A minibinder against the methyltransferase RsmD

The surface we are looking at today consists of an exposed beta strand, the loop that follows it, and a helix running alongside. It belongs to RsmD, the 16S rRNA (guanine(966)-N(2))-methyltransferase from Actinomycetota, and it was covered by a designed minibinder of 94 residues.

Here is the target: MTRIIGGIAGSIKLASPAKVTRPTSDRIREAIFNRLEARTELDEITVLDLYAGTGALGLEAVSRGAAKCILVEKDSKAAVICIKNAQQVLAALEKAKLEPDVQVANKSVASFLASTNQSFDLVFIDPPYEVENQEITENLTQLIPHLAEFATVMVERSSRSGDFQIPAGLSLDSQKTYGDTEIFWLSAD

And here is the starting binder: DDDDDAANLVIEINLEDGEATMRIERNGIAVNQEMDFDEDPAEDARDGAILVIEALAEDDDDDDVRVEIIFSGSDLDDDISREIRRVAREKFGR

Here is the predicted structure of the unmutated complex.
Amino acid sequence: MTRIIGGIAGSIKLASPAKVTRPTSDRIREAIFNRLEARTELDEITVLDLYAGTGALGLEAVSRGAAKCILVEKDSKAAVICIKNAQQVLAALEKAKLEPDVQVANKSVASFLASTNQSFDLVFIDPPYEVENQEITENLTQLIPHLAEFATVMVERSSRSGDFQIPAGLSLDSQKTYGDTEIFWLSAD
Amino acid sequence: DDDDDAANLVIEINLEDGEATMRIERNGIAVNQEMDFDEDPAEDARDGAILVIEALAEDDDDDDVRVEIIFSGSDLDDDISREIRRVAREKFGR
Repeated sequence: MTRIIGGIAGSIKLASPAKVTRPTSDRIREAIFNRLEARTELDEITVLDLYAGTGALGLEAVSRGAAKCILVEKDSKAAVICIKNAQQVLAALEKAKLEPDVQVANKSVASFLASTNQSFDLVFIDPPYEVENQEITENLTQLIPHLAEFATVMVERSSRSGDFQIPAGLSLDSQKTYGDTEIFWLSAD
Repeated sequence: DDDDDAANLVIEINLEDGEATMRIERNGIAVNQEMDFDEDPAEDARDGAILVIEALAEDDDDDDVRVEIIFSGSDLDDDISREIRRVAREKFGR
């Protein structure tokens, strides 16, 4: 069961697509956002959630103060789930008199990155485990021109996926393991 | 009370200059969606809108859904808009 953990929309349960066998993600999402809030101001930032799935990462940031979020999801049925989840989170924020901008891009990650003209302060990359490391490196390369000053990029991978190459223009700030999940924190050079 | 919420699902579909976007408003809360298209943006927008309508209908058996569909943009034609409206009436019974 996926839910928003903190912020104004905390405790809202998110709809999920077909059954997924991933380990618990609530604890990992809490750790991600504890680190983010310790190091970065989330208020008024623009967030990009690549491979959004339910939208949990991007929508968590919205619940915690982000002004804008784009949820990129290639599968059309999953993109509708993102729309529904975004509407639940936005309804909670409207009661608090906040109106963040949440958009869903029903596109592949490569297509979105090729066409966007926006800059992003915080980027989540949490692909399905079958996505190859080379695709992650290609996404990062395409992403670099769209990073705002002091942007943070987070990559989530299975600990069994091996290493992806970090392209020139990005640096690894830290890496943390949570069970079978690895979180890579990157910043622009 | 019949007048409190005339339409509680509004789907706005814009197709212009080869771009397809939708605005899905449920109970006053809107999310914008953009879509890829391959060879025929109008047909891709139709198919995408139908998928959204079908997925929203599957989410809830509530007979209290009152849908409105708004079309805009210079690239939509009457056959496509008629088909989208037909699917919406079929799925929501309105």

Every structure was computed, and every outcome came from comparing predicted interfaces, with nothing measured. A script chose the mutations and made each mutant from the best design so far, which I will call the reference. Among the residues I mention, those numbered below 60 are the binder's and those above 70 are the target's.

At the start, the binder's third strand paired with the target's strand, through backbone hydrogen bonds from N32, E34 and D36 to V104 and N106. I24, I29, V31 and Q33 rested against the target's helix, while the binder's first helix reached V80 and K84.

We begin on the third strand with Q33E, which was a poorer predicted binder than the starting design. The glutamine had rested against the target's I83, V104 and N106. The glutamate instead formed a salt bridge with K107, touched A105 and paired its backbone with V104, with the binder docked differently. A charge may have been unwelcome beside the hydrophobic I83.

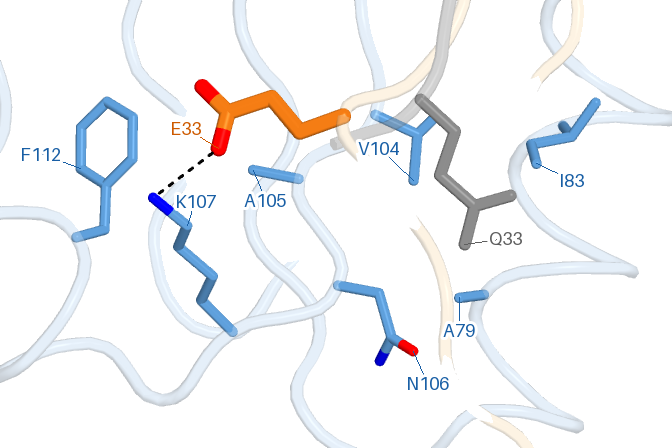
Q33E near the target's I83, V104, N106 and K107, with the old side chain gray, the new one orange and target residues blue. These views use one predicted model apiece and draw its polar contacts as dashes; the text counts only contacts that most of the models share.

Farther along that strand, D36L also gave a poorer predicted binder. The aspartate had paired its backbone with the target's N106, leaned on K107 and hydrogen bonded to S111. Leucine only grazed N106 and K107, which suggests that this polar loop offered little to a hydrocarbon side chain.

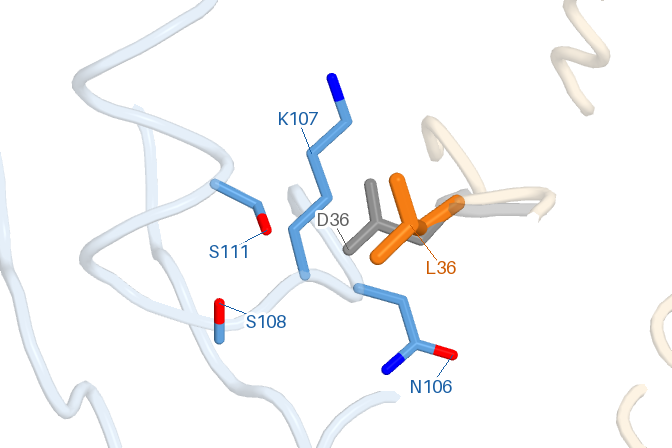
D36L beside the target's N106, K107, S108 and S111.

With I29V, at the strand's other end, the mutant was a poorer predicted binder. Isoleucine had nestled among the target's Q87, L90, A91 and E94. Valine is just one carbon smaller, yet it held no lasting contact, and the binder shifted so that V31 and Q33 paired with V104 in place of N32. The isoleucine probably helped hold the strand in register.

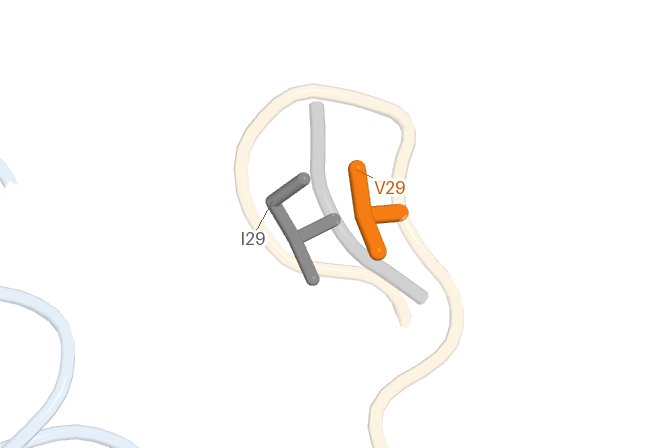
I29V, with the old binder laid onto the new pose and no target residue near enough to draw.

In the binder's first helix, D59N made neither a better nor a poorer predicted binder. A salt bridge with the target's K84 gave way to a backbone hydrogen bond to the same residue, so that charge pair appeared dispensable. The starting design remained the reference.

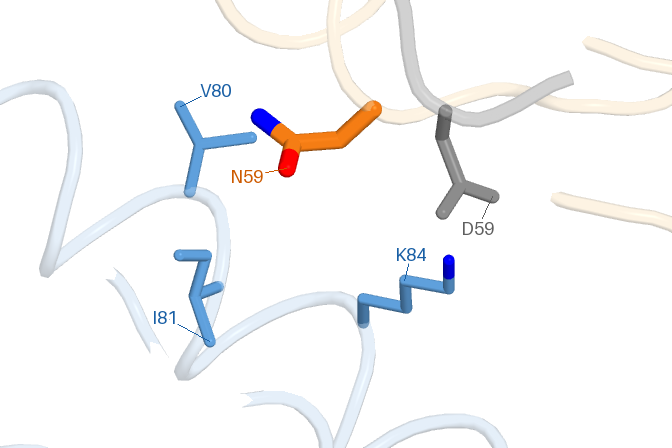
D59N with the target's V80, I81 and K84.

Back on the third strand, D36H was a poorer predicted binder. Histidine made hydrogen bonds involving backbone with the target's S76 and N106, but lost the strand pairing with N106 and the contacts with K107 and S111. The binder moved, and I24 and I29 lost their bonds to Q87. The ring may have fitted the loop badly.

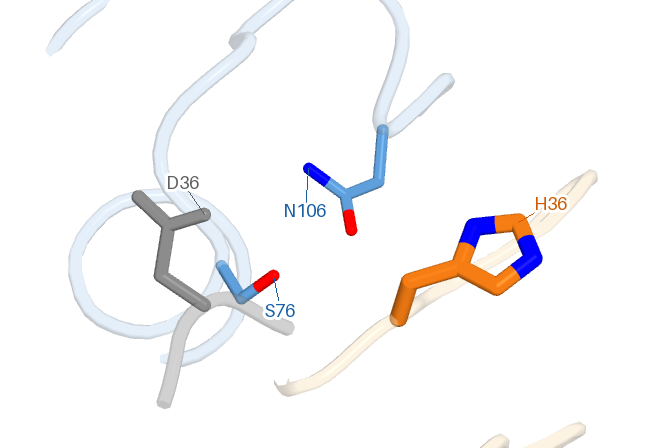
D36H near the target's S76 and N106, with the old binder laid onto the new pose.

On the second strand, R26I produced a poorer predicted binder. Arginine had only brushed the target's Q87, whereas isoleucine sat against it, and L51 gained contact with K77. Meanwhile, E34 came away from A105 and L56 from V80. These mixed changes did not clearly explain the result.

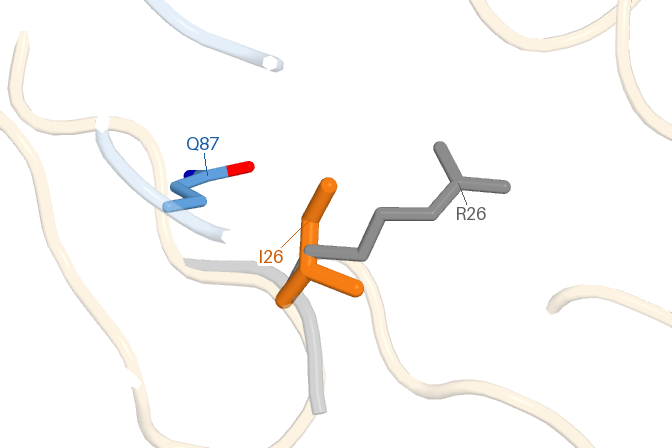
R26I next to the target's Q87.

The next mutant combined N32W and D36N on the third strand with L51Y in the helix, and it was a far poorer predicted binder. N32 and D36 had supplied backbone bonds to the target's V104 and N106, while L51 had scarcely reached S76. The mutant could not be placed reliably on the target, so I cannot describe new contacts or blame any one mutation.

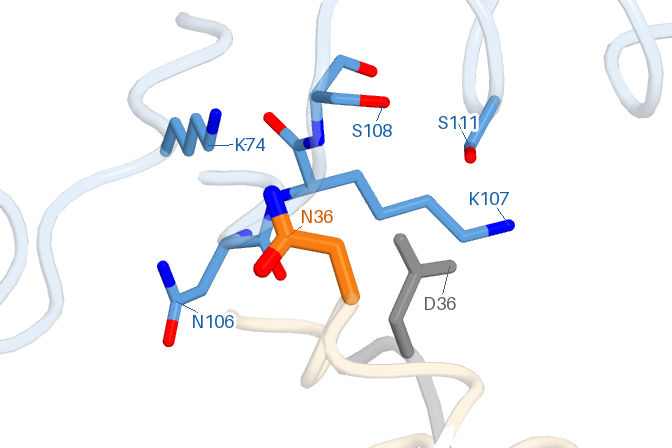
D36N with the target's K74, N106, K107, S108 and S111.

Together, Q33R, E34S and L51V gave about as good a predicted binder as the reference, and were not kept. Arginine stayed against the target's I83 and hydrogen bonded to N106, and valine settled against S76. Serine lost the K107 salt bridge but preserved the backbone bonds to V104 and N106. Gains and losses may have cancelled, or each may have been small.

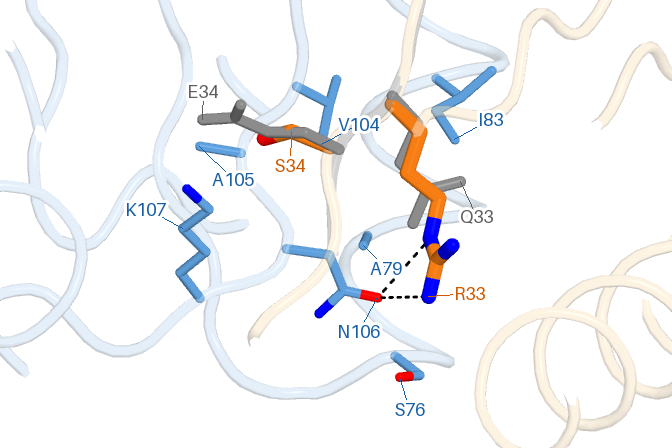
E34S and Q33R among the target's I83, V104, A105, N106 and K107.

Then came Q33V, a better predicted binder. Where glutamine had touched the target's I83, V104 and N106, valine touched only I83. Nearby, R26 closed on Q87 and V31 traded A86 for V104, while V52 left V80. Valine is hydrophobic and branches close to the backbone, so it plausibly suited both I83 and the strand's extended shape. This mutant became the reference.

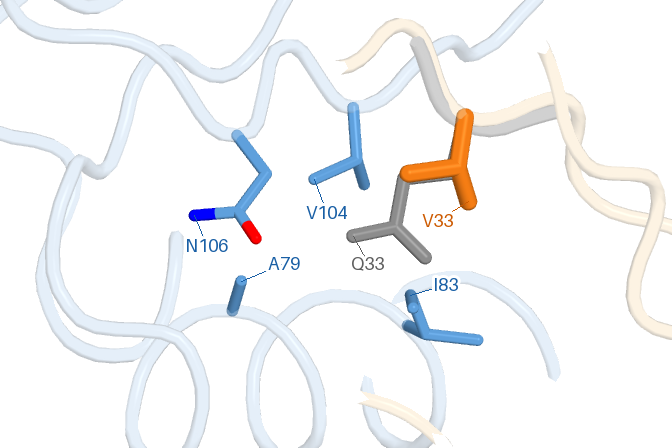
Q33V with the target's A79, I83, V104 and N106.

Against that new reference, E34A was a comparable predicted binder and was not adopted. Alanine gave up the packing and salt bridge with the target's K107, yet its backbone still bonded to V104 and N106. As with serine earlier, the backbone seemed to be what counted here.

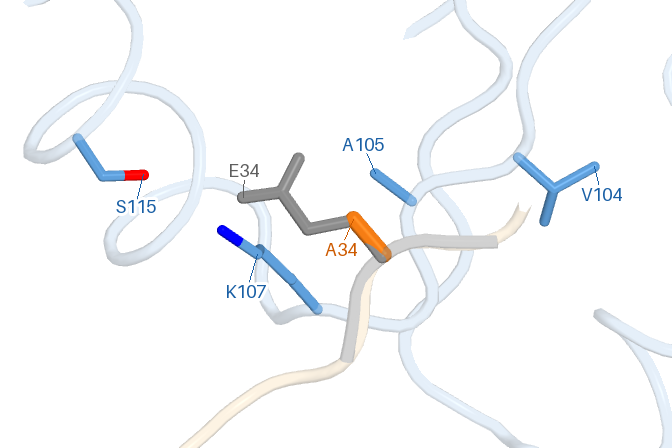
E34A alongside the target's V104, A105, K107 and S115.

V33R made a poorer predicted binder. Arginine kept the contact with the target's I83 and added a hydrogen bond to N106, but R26 lost its hold on Q87 and V31 left V104. Notice that an added hydrogen bond guaranteed nothing. A compact nonpolar residue apparently suited this spot more than a long polar one.

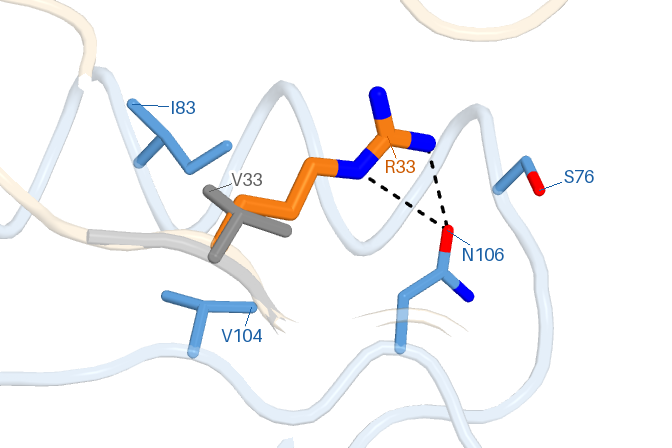
V33R near the target's S76, I83, V104 and N106.

Two positions along, M35Q left the design much the same as a predicted binder, and the reference stood. Methionine and glutamine both merely skimmed the target's N106 and K107. Although a few contacts rearranged elsewhere, this side chain seemed to contribute little directly.

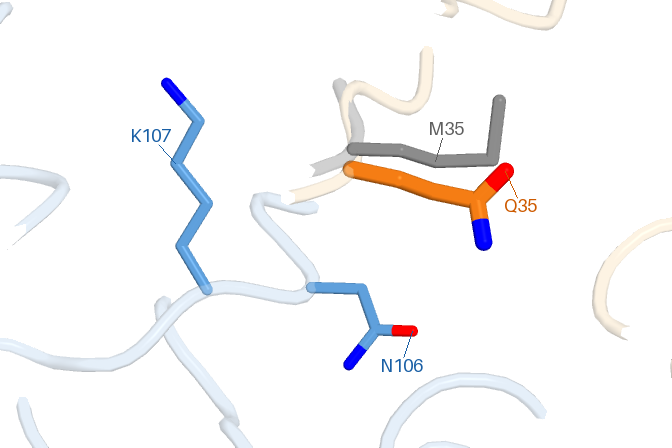
M35Q beside the target's N106 and K107.

Combining R26Y, I29S and M35E yielded a far poorer predicted binder. Tyrosine lost the arginine's hydrogen bond to the target's Q87. Serine touched L90 and bonded to its backbone, but gave up Q87 and A91, while glutamate came against N106. V31 also lost I83 and V104. Weakened packing along the target's helix would fit the I29V result, though the individual effects could not be separated.

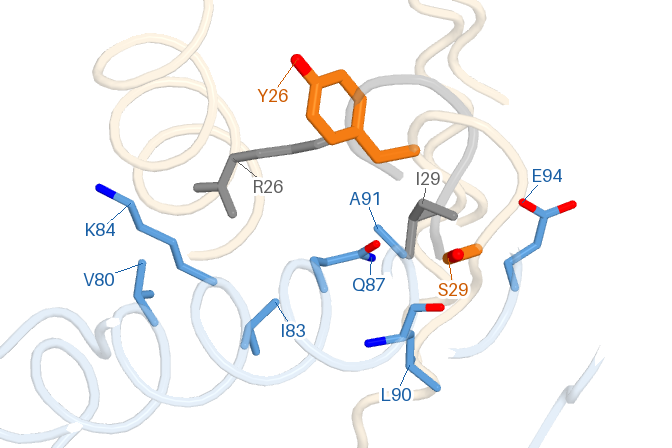
I29S and R26Y facing the target's I83, Q87, L90, A91 and E94.

A mutant with three new leucines, V31L, E34L and E58L, was a poorer predicted binder. L31 kept the target's I83 but exchanged Q87 and V104 for V102. L34 preserved its backbone bonds without the K107 salt bridge, and L58, in the helix, lost a salt bridge to K77. I24 also lost I83 and Q87, perhaps crowded by the larger residue at 31, although that mutation was never tried alone.

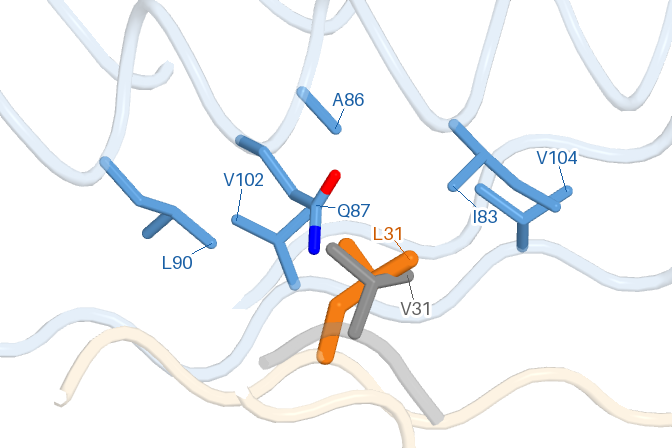
V31L among the target's I83, Q87, V102 and V104.

The combination of M35L, D36E and A55G was a better predicted binder. Leucine, like methionine, hardly met the target. Glutamate retained the backbone pairing with N106, the packing against K107 and a hydrogen bond to the backbone of S108, but lost the bond to S111. In the helix, glycine gave up most of alanine's contact with K77 and V80. The contacts did not explain the gain, and all three mutations passed into the reference together.

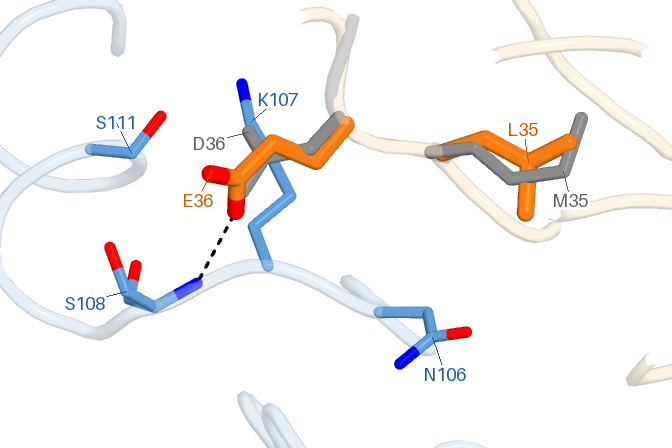
D36E and M35L with the target's N106, K107, S108 and S111.

On that background, I29R was a far poorer predicted binder. Arginine formed a salt bridge with the target's E94 and still touched A91, but lost the packing against Q87 and L90 and the backbone hydrogen bond to Q87. The charge pair apparently could not replace the isoleucine's fit.

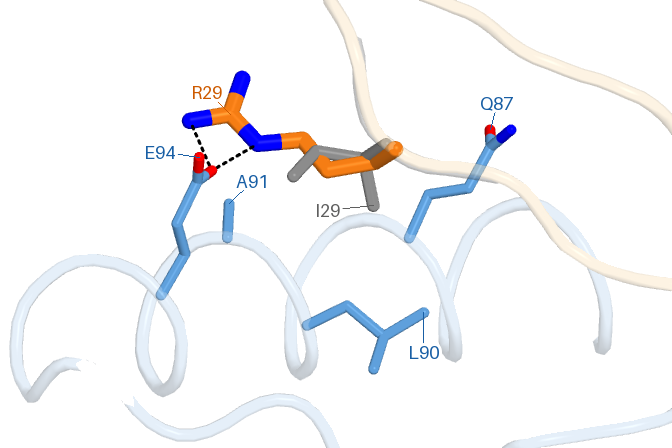
I29R against the target's Q87, L90, A91 and E94.

The best design overall therefore carried Q33V, M35L, D36E and A55G. It was a far better predicted binder than the start, and its interface was modelled with confidence.

Here is its sequence: DDDDDAANLVIEINLEDGEATMRIERNGIAVNVELEFDEDPAEDARDGAILVIEGLAEDDDDDDVRVEIIFSGSDLDDDISREIRRVAREKFGR

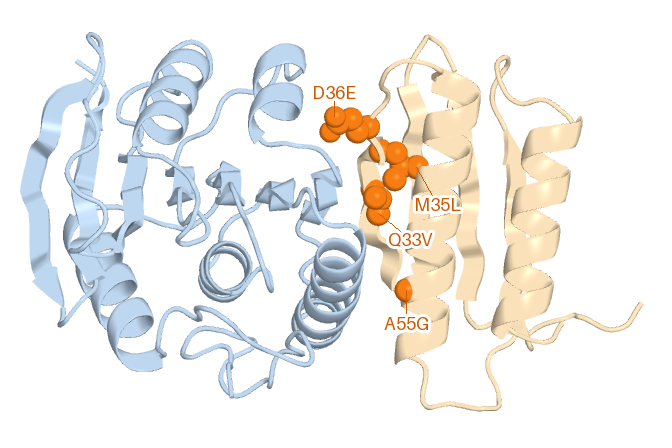
The whole final complex, with the target pale blue, the binder pale orange and the side chains that differ from the start as orange spheres.

So what did this target want? The predictions favored a binder strand paired through positions 32, 34 and 36 with the target's V104 and N106, next to branched hydrophobic residues covering the target's helix. That meant isoleucine at 29 against Q87, L90 and A91, and valine at 33 against I83, supported by I24 and V31. They also favored keeping arginine at 26 near Q87, and an acidic residue at 36 beside K107 and S108. The side chains at 34, 35 and 59 tolerated the single changes tried.

The predictions argued against shortening or charging position 29, putting a charge at 33, or placing leucine or histidine at 36. On this surface, they favored preserving strand pairing and close packing over trading either for a new salt bridge.